# Substitutions in a minibinder against Maturase K

The target is Maturase K from Rotaria, possibly a single domain of it.

Target sequence: MSYLYPYEWKCYNKITNNFPDGLFKCVYEVSLFDERPFEHEFFLQIAQSFPFMKKLTITNRNAQMNKRRRKSKSDDENLSIINYYHLTELRFFRAHENYLEEFLLHTKTCLLNNVYLFVDRELLEKVTDNFTRDVTRFNCSKIIYCYSKYNVQFEKHIKDYFFHRDMRSWFT

Starting binder: PPILRGEPPGSNSKTIVTLRFPNGENISEEEREAIKEFFKEQGFSEEFIEAFERASKSDLPKFIVELNFFHN

All structures and changes in binding described here are computed predictions, and none has been measured.

## E31D and F70P

The starting design is the first baseline. Its Glu31, in helix 1, lies against target Lys25, and its Phe70, in strand 3, against target Tyr12. As far as binding goes, E31D with F70P is predicted to be roughly neutral.

The binder shifts, leaving Asp31 just brushing target Lys25 and Pro70 brushing target Asn13. Neither original contact seems essential, and the baseline stays.

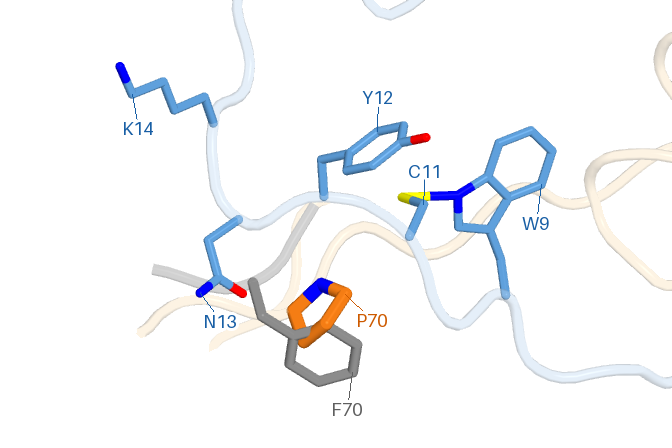
F70P near target Tyr12 and Asn13, with the old side chain gray, the new one orange and target residues blue. Dashes in these pictures mark polar contacts in a single prediction; the discussion ignores those that don't recur across predictions.

## P22L and F69Q

Binder Pro22, in strand 2, rests on target Tyr28, while binder Phe69, in strand 3, meets target Lys14, Ile15 and Phe19. Where P22L and F69Q are made, predicted affinity falls steeply.

No reliable complex emerges. Losing proline's rigidity or phenylalanine's nonpolar surface could be responsible, but the pair cannot be separated.

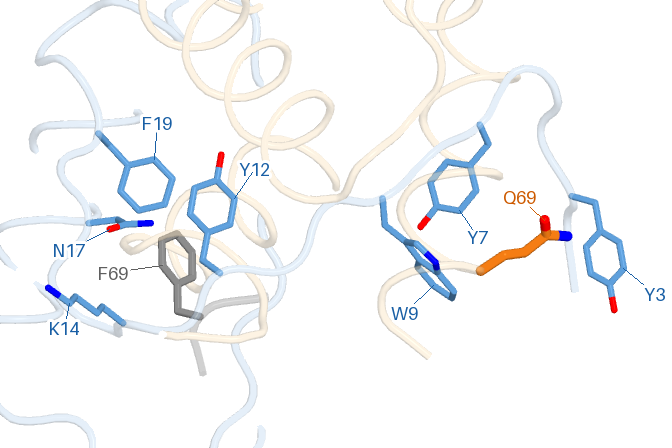
F69Q overlaid on the baseline pose, near target Lys14 and Phe19.

## E66I

Binder Glu66, in strand 3, only grazes target Tyr7, Glu8 and Trp9. The computed verdict on E66I is probably a large loss in affinity.

The binder can no longer be placed with confidence. Such faint contacts do not explain so large an effect.

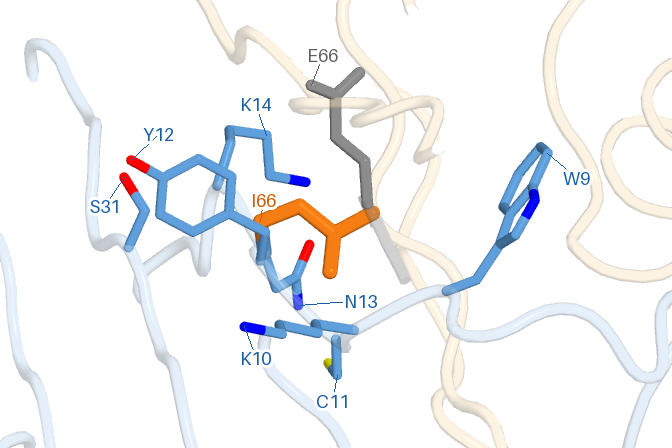
E66I with target residues including Trp9, Lys10 and Tyr12.

## I3V and K14Y

Binder Ile3, in strand 1, has no consistent target contact, and binder Lys14, in strand 2, skims target Phe33, Asp34 and Glu35. Per the model, I3V with K14Y probably lowers affinity.

Val3 stays clear of the target, and Tyr14 skims only Asp34. As the binder shifts, its Thr15 reaches target Phe38, but its Leu19 leaves target Val30 and its Leu67 leaves target Phe19. Removing a positive charge beside acidic residues may hurt, although I3V could also contribute.

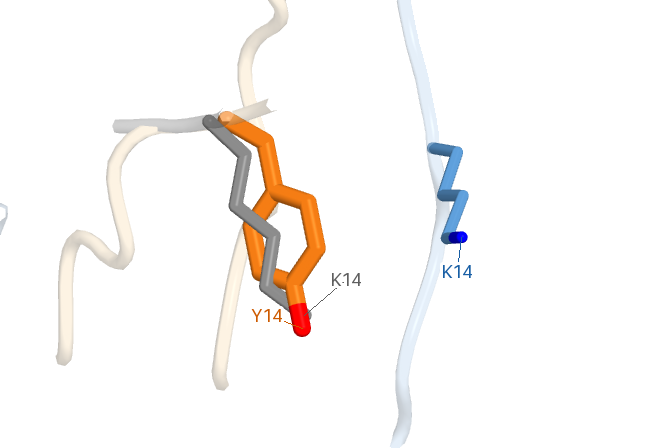
K14Y and the target's own Lys14, with the old binder overlaid on the new pose.

## E31D and I64K

Binder Glu31 lies against target Lys25, and binder Ile64, in strand 3, lightly touches target Tyr7. The model says E31D with I64K greatly strengthens the interface, and this variant becomes the baseline.

Asp31 grazes target Lys25 and Cys26, and Lys64 grazes target Tyr7, Glu8 and Trp9. In the shifted pose, binder Arg20 forms a salt bridge with target Glu29, and binder Phe38 gains target Asp21 and Gly22. Binder Leu67 and Phe69 lose target Phe19 and Ile15, respectively.

Lysine may suit the acidic Glu8 nearby. E31D earlier belonged to a neutral pair, which hints at I64K as the cause, but neither substitution is tested alone.

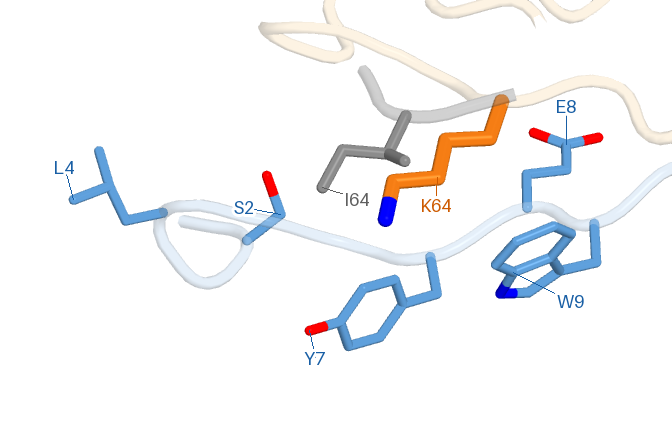
I64K beside target Tyr7, Glu8 and Trp9.

## H71R

Binder His71, in strand 3, hydrogen-bonds to target Asp34 and Arg36 and leans on the latter. For binding, H71R is predicted to be detrimental.

Arg71 forms a salt bridge with target Asp34, hydrogen-bonds to target Arg36 and Pro37, and reaches target Phe38 and Phe42. It also brings its positive charge close to that of Arg36. The binder moves, gaining contacts with target Leu23, Phe24 and Lys25, while helix 1 loses contacts with target Pro20, Asp21 and Gly22. Repulsion and displacement may outweigh the new bonds.

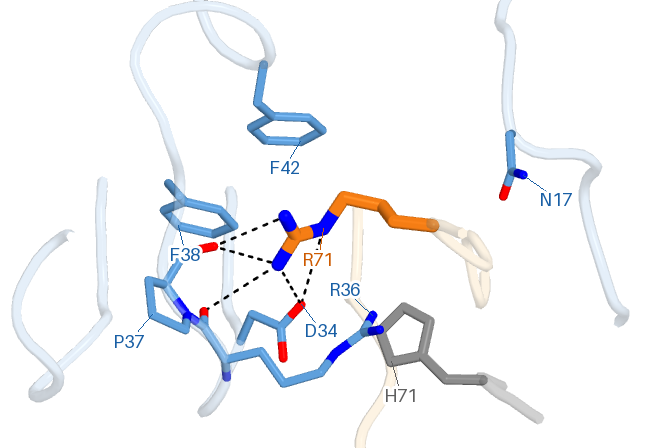
H71R near target Asp34, Arg36 and Phe38, with the old binder overlaid on the new pose.

## F44L and F70R

In this baseline, binder loop residue Phe44 has no lasting target contact, and binder Phe70 shares a backbone hydrogen bond with target Thr16. With F44L and F70R, modelled affinity slips.

The pose changes, and neither new residue holds on to the target. The lost backbone bond may matter, as may altered packing within the binder.

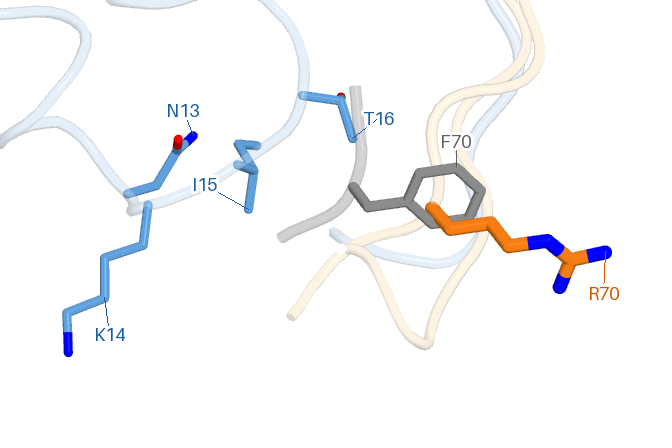
F70R with target Asn13 through Thr16.

## F63R

Binder Phe63, in strand 3, makes no persistent contact with the target. The prediction for F63R is probably a severe loss in affinity.

No dependable binding pose is found. Phe63 may support the binder's own fold, a role that a charged side chain would fill poorly.

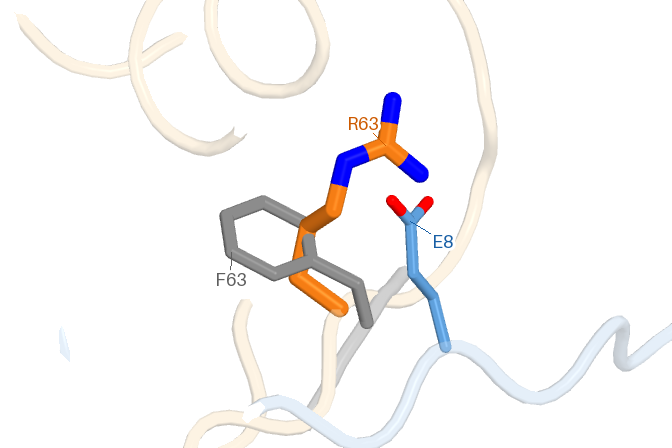
F63R overlaid on the baseline pose, with target Glu8.

## I27R

Binder Ile27 sits in a loop against target Cys26. According to the model, I27R probably lowers affinity sharply.

The arrangement of the complex becomes uncertain. Cysteine offers a small, fairly nonpolar surface, which plausibly suits isoleucine better than a long, charged arginine.

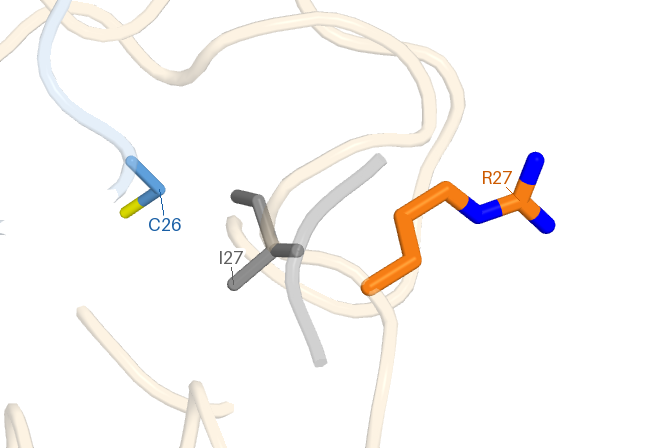
I27R overlaid on the baseline pose, beside target Cys26.

## K40R

Binder Lys40, in helix 1, has no regular partner on the target. The model says K40R strengthens the interface, so it joins the baseline.

Arg40 has no regular partner either. The binder shifts and its Pro22 leaves target Tyr28, so the contacts do not account for the gain.

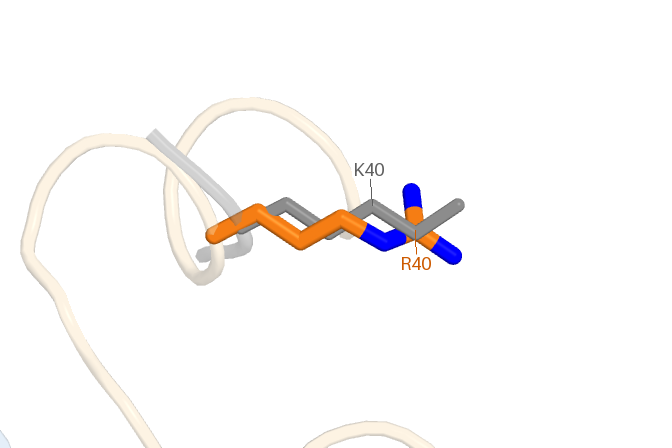
K40R, with the old binder overlaid on the new pose and no target residue close enough to draw.

## F48L

Binder Phe48, in helix 2, touched target Tyr7 in the starting design but has no stable target contact now. As a result of F48L, much predicted affinity is lost.

Leu48 also stays off the target. The shifted binder gains contacts with target Leu23, Tyr28 and Arg36, but its Phe38 loses target Asp21 and Gly22, and its Gln42 loses target Pro20. The larger ring may help position helix 1 from within the binder.

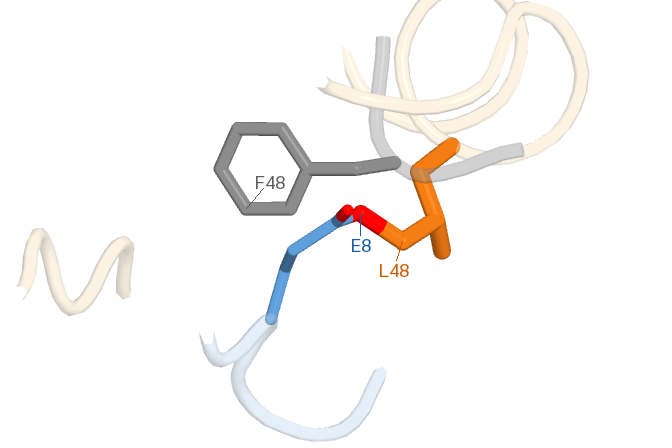
F48L and target Glu8, with the old binder overlaid on the new pose.

## H71S

Binder His71 now rests against target Asn18 and Arg36 and hydrogen-bonds to target Asp34. As far as binding goes, H71S is predicted to be strongly detrimental.

Ser71 merely grazes Arg36, which binder Ser13 and Thr15 also contact in the shifted pose. Serine is probably too short to replace histidine. Since arginine also fares worse, the site seems to favor hydrogen bonding and moderate bulk without a fixed positive charge.

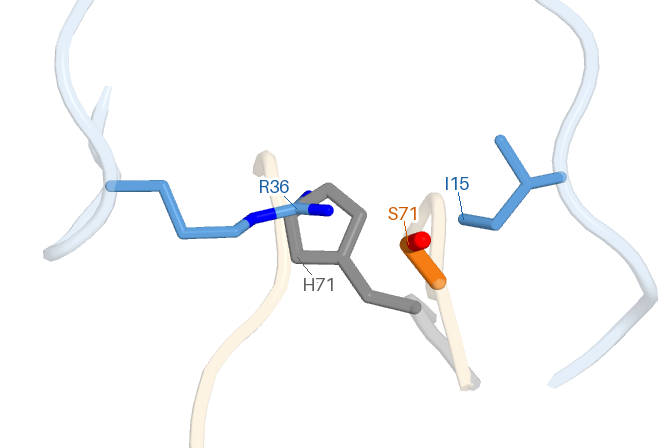
H71S near target Ile15 and Arg36, with the old binder overlaid on the new pose.

## K62D

Binder Lys62, in strand 3, does not consistently reach the target. Where K62D is made, predicted affinity climbs, and the substitution is carried forward.

Asp62 only brushes target Tyr28, but the pose adjusts. Binder Arg20 gains a backbone hydrogen bond and packing with that tyrosine, and binder Pro22 returns to it. The benefit may therefore come indirectly, through better strand pairing.

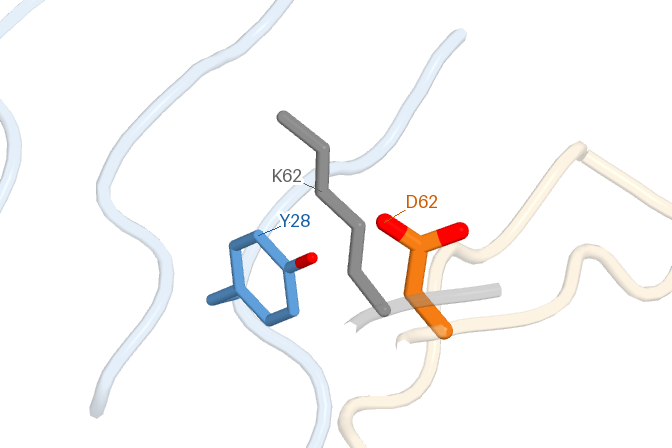
K62D beside target Tyr28.

## E7I and R20I

Binder loop residue Glu7 skims target Tyr7 and Glu8. Binder Arg20 pairs its backbone with target Tyr28 and Glu29, lies against both, and forms a salt bridge with Glu29. The computed verdict on E7I with R20I is probably a loss in affinity.

Ile7 has no lasting target contact, while binder Asp62 settles against target Tyr28. Ile20 keeps the backbone bonds and packing but cannot form the salt bridge. That loss is a plausible cause, though E7I may share the blame.

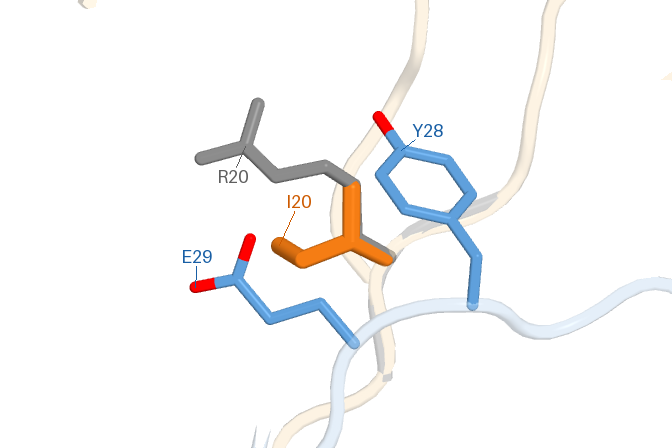
R20I near target Tyr28 and Glu29, with the old binder overlaid on the new pose.

## L19N

Binder Leu19, in strand 2, nestles among target Phe24, Val27, Val30 and Phe50. Per the model, L19N probably lowers affinity drastically.

No trustworthy pose remains. Burying a polar amide in this hydrophobic patch would likely cost hydrogen bonds to water without replacing them.

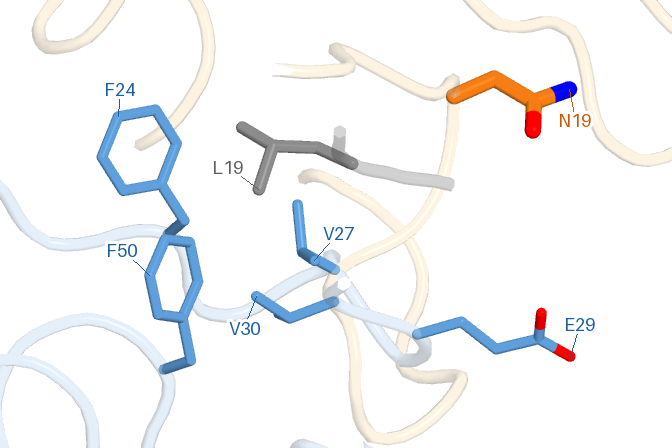
L19N overlaid on the baseline pose, among target Phe24, Val27, Val30 and Phe50.

## What the predictions favor

The best design carries E31D, K40R, K62D and I64K, and is predicted to bind far better than the start, in a confidently modelled complex.

Final binder: PPILRGEPPGSNSKTIVTLRFPNGENISEEDREAIKEFFREQGFSEEFIEAFERASKSDLPDFKVELNFFHN

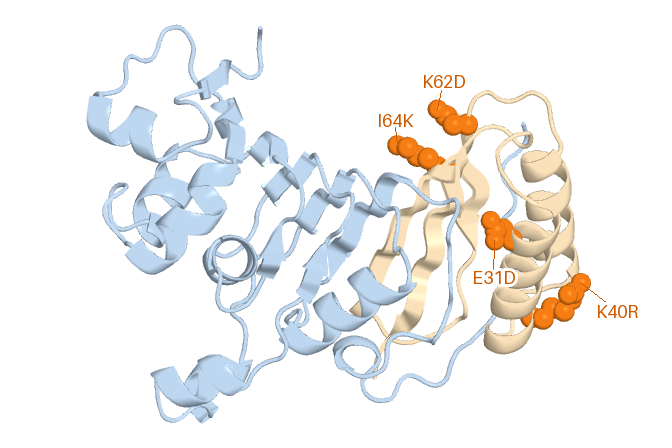
The final complex, with the target pale blue, the binder pale orange and side chains that differ from the start as orange spheres.

The predictions favor a binder whose strand 2 pairs, through the backbones of Ile16, Thr18 and Arg20, with the target strand spanning Tyr28 to Phe33. Nonpolar side chains surround that pairing: binder Val17 meets target Phe19 and Leu32, Leu19 fills the patch around target Phe24, and Phe21, Pro22 and Ile27 cover target Cys26 to Tyr28. From helix 1, binder Phe38 and Gln42 lie on the target loop beginning at Pro20.

Among polar residues, the predictions favor histidine at binder position 71, facing target Asp34 and Arg36, and probably arginine at 20, facing target Glu29. Binder Arg40, Asp62 and the Asp31 and Lys64 pair are also favored despite limited direct contact.

They disfavor polar or charged replacements for binder Leu19 and Ile27, and arginine or serine at 71. Binder Phe48, Phe63 and Glu66 are best retained too, since a residue with little target contact is not necessarily safe to change.